# An antibody Fv against bacterial 8-oxo-dGTP diphosphatase

## The starting interface

The starting design is an antibody Fv modelled against a bacterial 8-oxo-dGTP diphosphatase. Every structure and every effect on binding described here comes from computation, with no experiment behind it.

Target sequence: MNIISVSAGIILNDRKEILLTERISTDKIFSGWEFPGGKLEKDENAEQALIRELKEELNVLVKVESYCLDAIHHYPNISVNLTAFYCRIVSGEPNLIVHNGLKWVKYNELLSYQLLPADIPIAKKIIEDFKNAKN

Starting design: VH: EVQLVESGGGLVQPGRSLRLSCTASGFIVEDYFIDWVRQAPGKGLEWVAEIANPVQDGHTEYAESVKGRFTISRDDSKSIVYLQMNSLRTEDTALYYCTRGEPDPRSFRDKDGMEVWGKGTTVTVSS VL: DIQMTQSPSSVSASVGDRVTITCRASQSIYINLNWYQQKPGKAPKLLIYKARRLESGVPSRFSGSGSGTDFTLTISSLQPEDFASYFCQQDLTMPLTFGGGTKVEME

Predicted structure:
Amino acid sequence: MNIISVSAGIILNDRKEILLTERISTDKIFSGWEFPGGKLEKDENAEQALIRELKEELNVLVKVESYCLDAIHHYPNISVNLTAFYCRIVSGEPNLIVHNGLKWVKYNELLSYQLLPADIPIAKKIIEDFKNAKN
Amino acid sequence: EVQLVESGGGLVQPGRSLRLSCTASGFIVEDYFIDWVRQAPGKGLEWVAEIANPVQDGHTEYAESVKGRFTISRDDSKSIVYLQMNSLRTEDTALYYCTRGEPDPRSFRDKDGMEVWGKGTTVTVSS
Amino acid sequence: DIQMTQSPSSVSASVGDRVTITCRASQSIYINLNWYQQKPGKAPKLLIYKARRLESGVPSRFSGSGSGTDFTLTISSLQPEDFASYFCQQDLTMPLTFGGGTKVEME
């Protein structure tokens, strides 16, 4: 049983907008938006991996604020566990080091972007969380 | 132990055919991208063909230099990937590697490099 | 097709040296670049994928950087086992293409 662990950051700014980053897949025919992050390395937990990935990819230091969800995708012999955290930038400004684009997005507009399949459940959970916070 | 083992190489005359096999062990080959990469003696690496995982419906791609002559296929029940090489030319002489690529976990439409390589099998096309 | 140009074609270095190898793509490949190491008589070994991601089991003295068209592989302190040839490879679009290679050899 192969398990691939991935962490993702739901980065909020002061206006409660969420950062999406754009990637280009092989074939260059499509682009897809994702919550930035990456695979865990050996001996990392998901929060450590997220902090490292965001420094490497966006040149920002984040504080992880809370857990959002685990999105699990099952293939015949591989499982992908994508762990998402709410976080905020404590140092730096996001820039286009490795991504094709970046966009600050209101929570209720997340699904108007062409998200990668693995990121769709995260967007739905964010929308749910923001709505529940009004109660 | 994760392994790829190539076989089926040999000395053949131009215009003849040869079928290479890539036998996978220690993992389920069905989930992965499998590529053939060749290296002519003393030369660099040249990508030859790819067969994608089932998310891409097992889509195949070929280098222009081999398109129409080579066919990549898979028999997942035997954990084997084949490269059928027809109408061989002297410029096809090379060490042929098969490779495994793990699908990208977010998209599953591309791979994160070729992380497993076999030792290769030598094909010599000569009169 | 995307052409990948590596430089230098060879470099002479001593154990402990910092070695830098560059790779240029003929058009932007964003971060879709991999680095491989090949020792004589052996199969290539993946070192880095997505321009900067270290493959499992690869020593931390290897690092990758760059995006777009210009990429760099750095060996921060060369070890005896690092004398080898290094290849970059793009995987943005088919056909997948490799650089011509860089041989790192003992001075």

Numbering runs sequentially along each chain and follows no antibody scheme.

CDR-H3 makes much of the contact. Heavy-chain R106 forms salt bridges with target E34 and D119, hydrogen-bonds to the backbone of target F35 and lies against target L82. Heavy-chain D104 pairs with target R23, while heavy-chain F108 and R109 rest on target Y75 and F30, respectively. CDR-H1 meets target N77 and I78, and CDR-H2 reaches target Y75. The light chain covers target T26 to K28, V98 and N100, and light-chain R53 pairs with target E53.

Each variant is compared with its parent, the best design up to that point.

## CDR-H3 and CDR-H2

Heavy-chain R106G + light-chain N32S is predicted to destabilize the complex. No reliable pose emerges, but glycine has no side chain to pair with target E34 and D119. Light-chain N32 only grazes target I24 in the parent, so the missing arginine is the likelier cause.

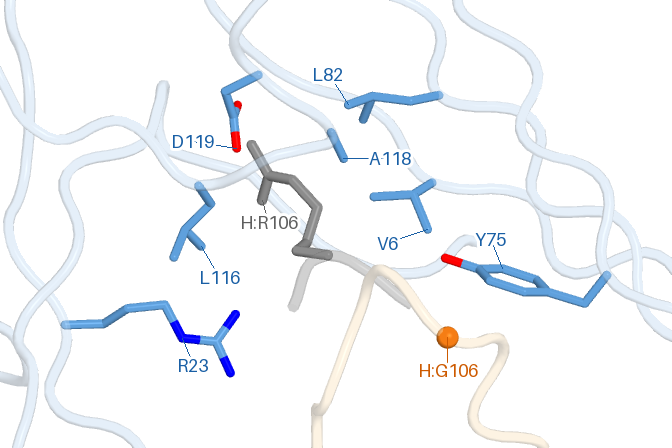
Heavy-chain R106G near target Y75, L82 and D119, with the old side chain gray, the new one orange and target residues blue. These views use one predicted model apiece and draw its polar contacts as dashes; the text follows the consensus of the predictions, so the two can differ.

With heavy-chain R106Y+F108M, the modelled interaction gets weaker, and the binder cannot be placed with confidence. Tyrosine supplies bulk without the charge that suits the target's acids, and methionine replaces the ring lying against target Y75. Either change could contribute.

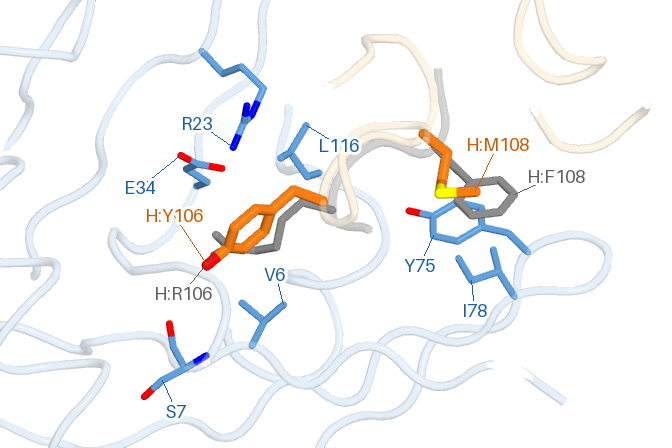
Heavy-chain R106Y+F108M with target E34, Y75, I78 and L116.

Heavy-chain P54I makes the modelled interaction much stronger and is carried forward. The proline has no consistent contact with the target, whereas isoleucine packs against target P76. The backbone of heavy-chain R106 also gains a hydrogen bond to target Y75, although heavy-chain D31 loses its bond to the target N77 backbone. The new hydrophobic contact probably helps, and removing proline's backbone constraint may let CDR-H2 settle differently.

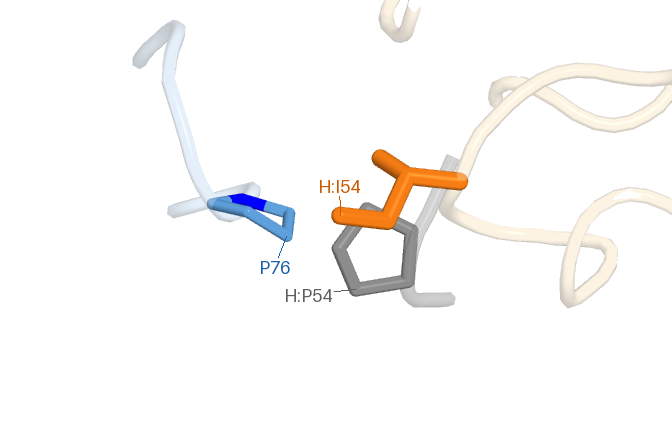
Heavy-chain P54I beside target P76.

Heavy-chain I54T + light-chain I31V weakens the modelled interaction. The smaller, polar threonine hardly reaches target P76, and the valine keeps target V98 but gives up H99. Heavy-chain E30 also loses the hydrogen bond it makes to target N77 in this parent. Both mutations trim nonpolar surface, which plausibly explains the result.

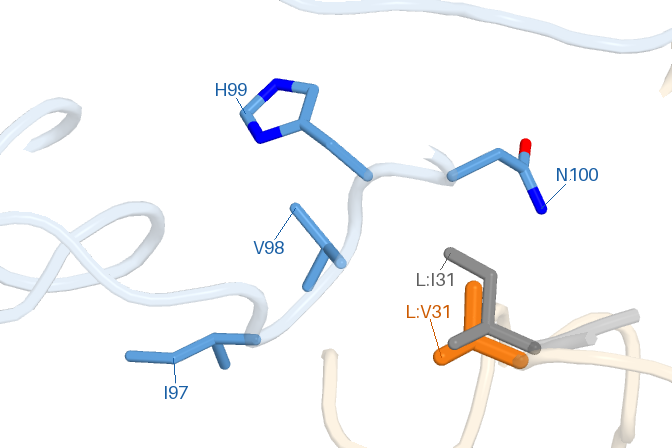
Light-chain I31V against target I97, V98, H99 and N100.

## CDR-H3 around target R23

Heavy-chain D104W+P105A is predicted to destabilize the complex severely. In the parent, the aspartate forms a salt bridge with target R23 and the proline sits against target V6 and K39. The variant has no dependable pose, but a bulky, neutral tryptophan cannot keep that charge pair, and alanine may loosen the loop.

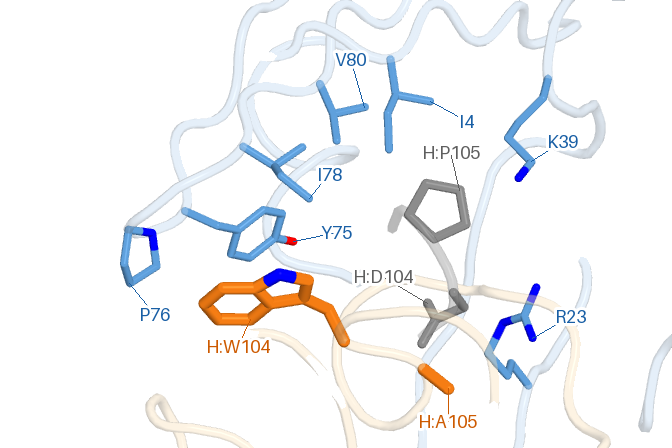
Heavy-chain D104W+P105A among target I4, R23, K39 and V80.

For heavy-chain D104Q+D110T, the modelled interaction is weaker. Both aspartates pair with target R23 in the parent. Glutamine retains a hydrogen bond to it and threonine stays against target S25, but the salt bridges are gone, and heavy-chain P105 loses its packing with target V6 and K39. This suggests that neutral polar groups do not fully replace negative charge here.

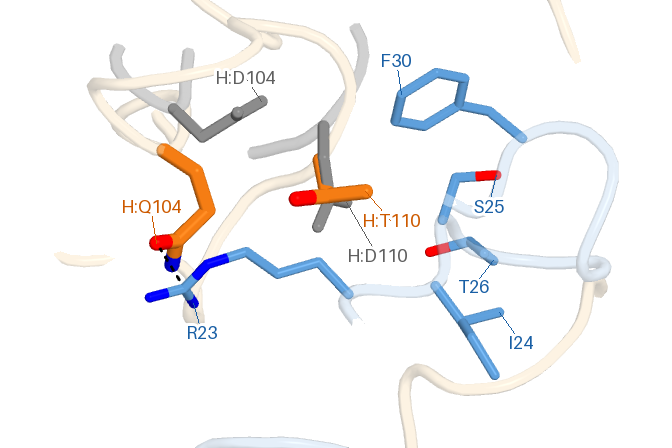
Heavy-chain D104Q+D110T near target R23, S25 and T26.

## CDR-L3 and CDR-H1 alongside CDR-H3

Light-chain D91S leaves the modelled interaction essentially unchanged, and the parent is kept. This position hydrogen-bonds to target T26 through its backbone, which serine also does. Elsewhere, heavy-chain H59 gains packing with target D27 and I29, while heavy-chain D110 loses its salt bridge to target R23. Such gains and losses may cancel.

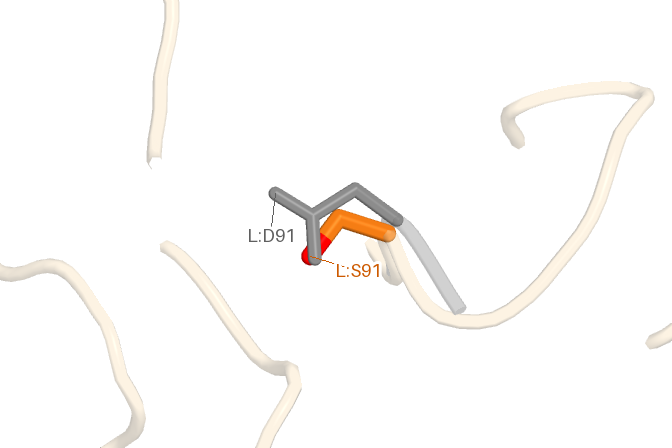
The site of light-chain D91S, with no target residue near enough to be drawn.

Heavy-chain E30Y+F108V greatly weakens the modelled interaction and yields no trustworthy pose. The parent's glutamate hydrogen-bonds to target N77, and its phenylalanine lies across target Y75 and I78. Valine may be too short to cover that hydrophobic patch, though the added tyrosine could also fit poorly.

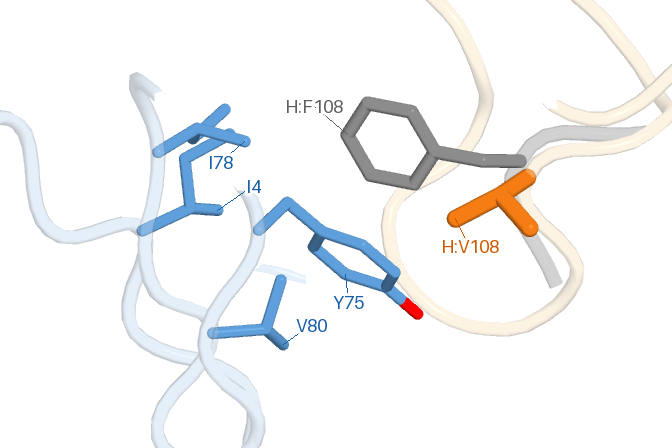
Heavy-chain F108V facing target I4, Y75, I78 and V80.

With heavy-chain D104N+S107G, the predicted destabilization is large. The pose is uncertain, so any explanation rests on the parent. Asparagine keeps the aspartate's shape but removes the charge facing target R23. Glycine removes the side chain touching target F30 and L116 and may make the loop too flexible.

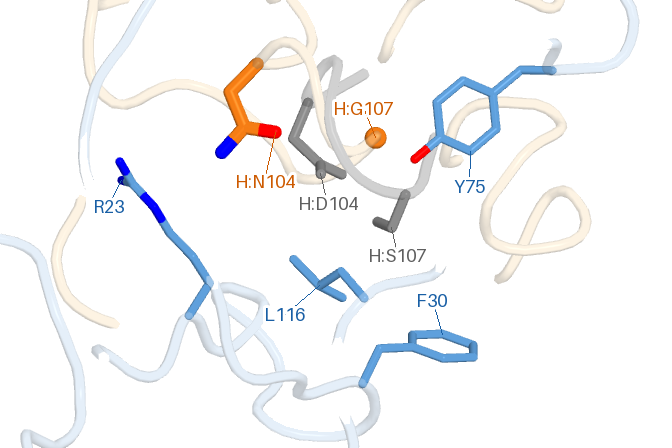
Heavy-chain D104N+S107G with target R23, F30, Y75 and L116.

Heavy-chain E30S makes no appreciable difference to predicted stability and is not retained. The hydrogen bond to target N77 dwindles to a glancing contact, while light-chain R52 picks up target V98. The glutamate therefore looks dispensable, and its loss alone is unlikely to explain heavy-chain E30Y+F108V.

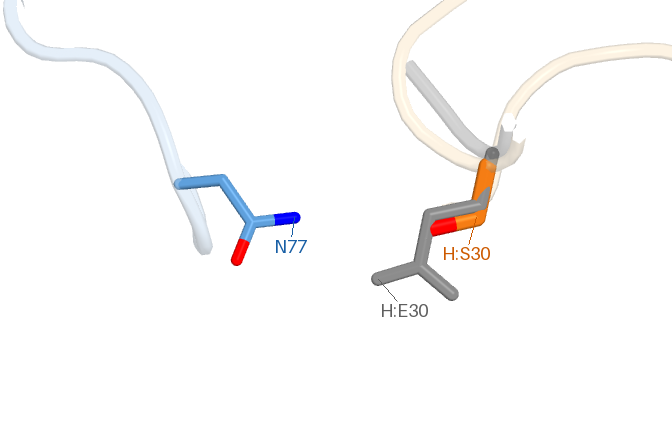
Heavy-chain E30S next to target N77.

Light-chain D91E+T93I makes the modelled interaction far weaker. Isoleucine gains packing against target K28, where threonine only brushed T26 and D27, but light-chain position 91 loses its backbone hydrogen bond to target T26. Heavy-chain D110 trades its salt bridge with target R23 for hydrogen bonds to T26, and heavy-chain S107 leaves target F30. Disturbance of both CDR3 loops may be responsible. The salt bridge alone is a poor explanation, since light-chain D91S loses it at no net cost.

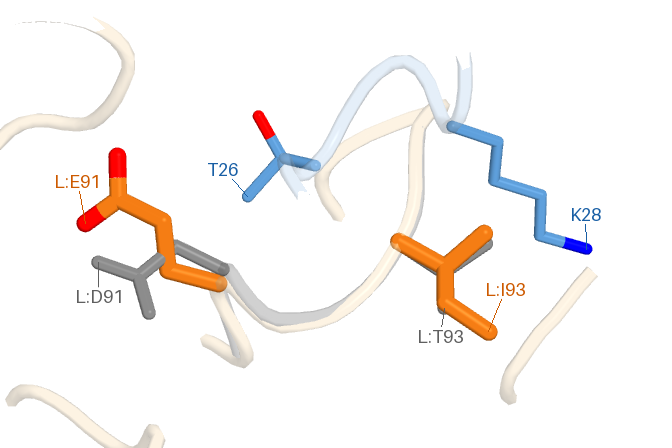
Light-chain D91E+T93I beside target T26 and K28.

Heavy-chain F108L+R109F is predicted to destabilize the complex. Leucine still meets target Y75 but no longer I78, and the new phenylalanine lies on target F30 as the arginine did. Heavy-chain D110 loses its pairing with target R23. Reduced coverage of the hydrophobic patch is a plausible cause, though the mutations are not tested apart.

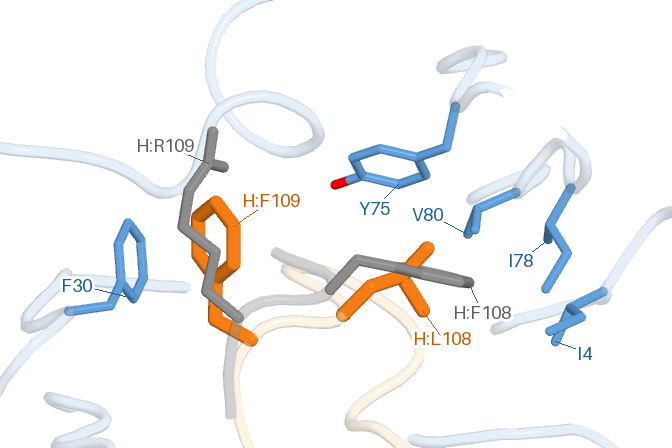
Heavy-chain F108L+R109F with target F30, Y75, I78 and V80.

Under heavy-chain E102L+R106N, the modelled interaction weakens sharply, and no convincing pose remains. Leucine cannot reproduce the glutamate's salt bridge to target K39. Asparagine lacks both the charge that pairs with target E34 and D119 and the long stem that lies along target L82 and L116. Lost charge complementarity is the likely reason.

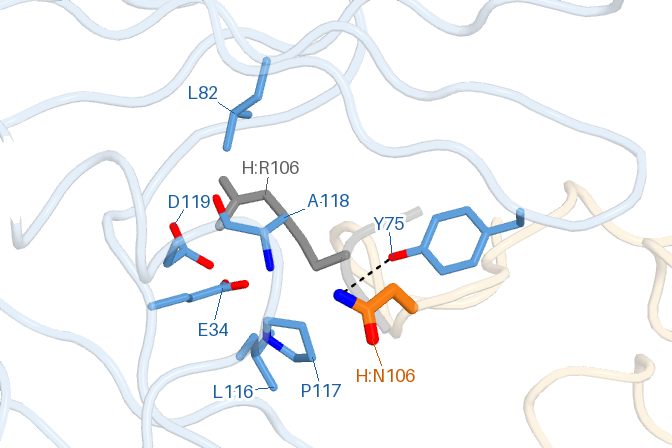
Heavy-chain R106N among target E34, L82, L116 and D119.

## The light-chain edge and the target F30 patch

Light-chain N32R+L92K is predicted to stabilize the complex, and this variant becomes the parent. The local contacts do not explain why. Arginine only skims target T26, much as asparagine skimmed I24 and N100, while lysine loses the leucine's backbone hydrogen bond to target D27 and sits near the like-charged target K28. The benefit may be indirect: heavy-chain Q56 now engages target D27 and I29, and heavy-chain H59 meets target D27, even as some CDR-H3 contacts lapse.

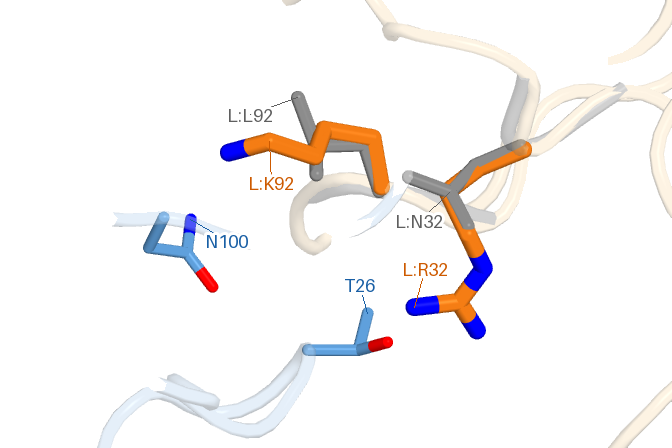
Light-chain N32R+L92K near target T26 and N100.

With light-chain Y30L+I31M, the modelled interaction gets stronger, and both mutations are carried forward. Tyrosine's packing along target I97 to H99 gives way to faint contact from leucine. Methionine keeps the backbone hydrogen bond and packing with target I97 but drops V98. Smaller or more flexible side chains might fit with less strain, but the contacts themselves show no clear reason for the gain.

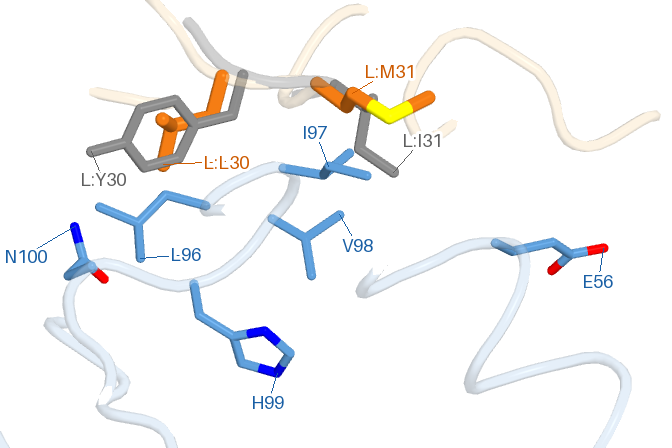
Light-chain Y30L+I31M along target L96 to N100.

Heavy-chain S107T+R109K weakens the modelled interaction. Threonine still touches target L116 and lysine still rests on target F30, but heavy-chain D104 loses its salt bridge to target R23. The added branch or the changed cationic group may shift the loop enough to break a neighbor's contact.

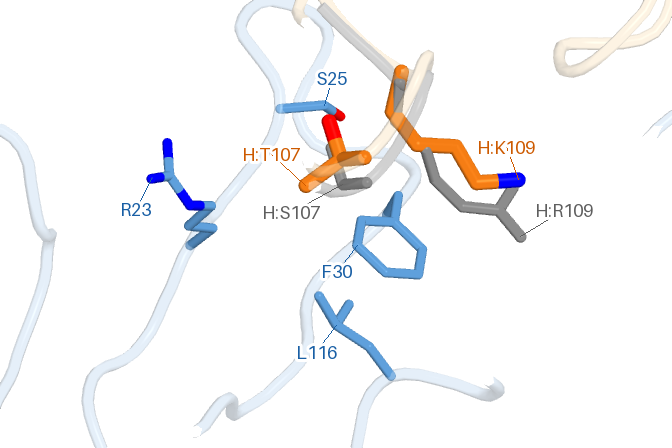
Heavy-chain S107T+R109K with target R23, S25, F30 and L116.

## The interface as a whole

The best design combines heavy-chain P54I with light-chain Y30L+I31M+N32R+L92K. Its interface is confidently predicted, and its modelled interaction is much stronger than that of the start.

Final design: VH: EVQLVESGGGLVQPGRSLRLSCTASGFIVEDYFIDWVRQAPGKGLEWVAEIANIVQDGHTEYAESVKGRFTISRDDSKSIVYLQMNSLRTEDTALYYCTRGEPDPRSFRDKDGMEVWGKGTTVTVSS VL: DIQMTQSPSSVSASVGDRVTITCRASQSILMRLNWYQQKPGKAPKLLIYKARRLESGVPSRFSGSGSGTDFTLTISSLQPEDFASYFCQQDKTMPLTFGGGTKVEME

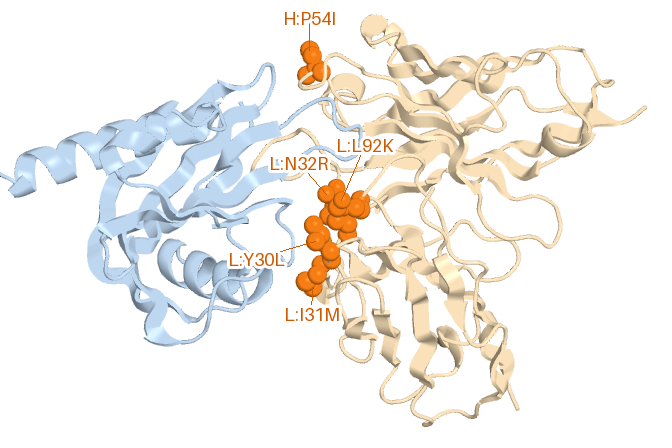
The final complex, with the target pale blue, the binder pale orange and side chains that differ from the start as orange spheres.

The predictions favor a CDR-H3 that matches the target's charges and covers its hydrophobic patch. That means arginine at heavy-chain 106 for target E34 and D119, aspartate at heavy-chain 104 for target R23, and phenylalanine at heavy-chain 108, which spans target I4, Y75, I78 and V80 in the final model. Every variant that mutates this loop is predicted to bind more weakly, but all carry paired mutations, so each residue's share is inferred.

The clearest single preference is at heavy-chain 54, for a hydrophobic side chain such as isoleucine that reaches target P76. At the light-chain edge, the models favor L30 with M31 and R32 with K92, each supported only as a pair, while keeping the backbone hydrogen bonds to target I97 and T26. Heavy-chain 30 and light-chain 91 both tolerate serine.

The predictions argue against neutralizing the CDR-H3 charges, shrinking its phenylalanine or introducing glycine there. They also disfavor even conservative mutations in either CDR3 loop when these disrupt the hold of heavy-chain D104 on target R23 or of light-chain 91 on target T26.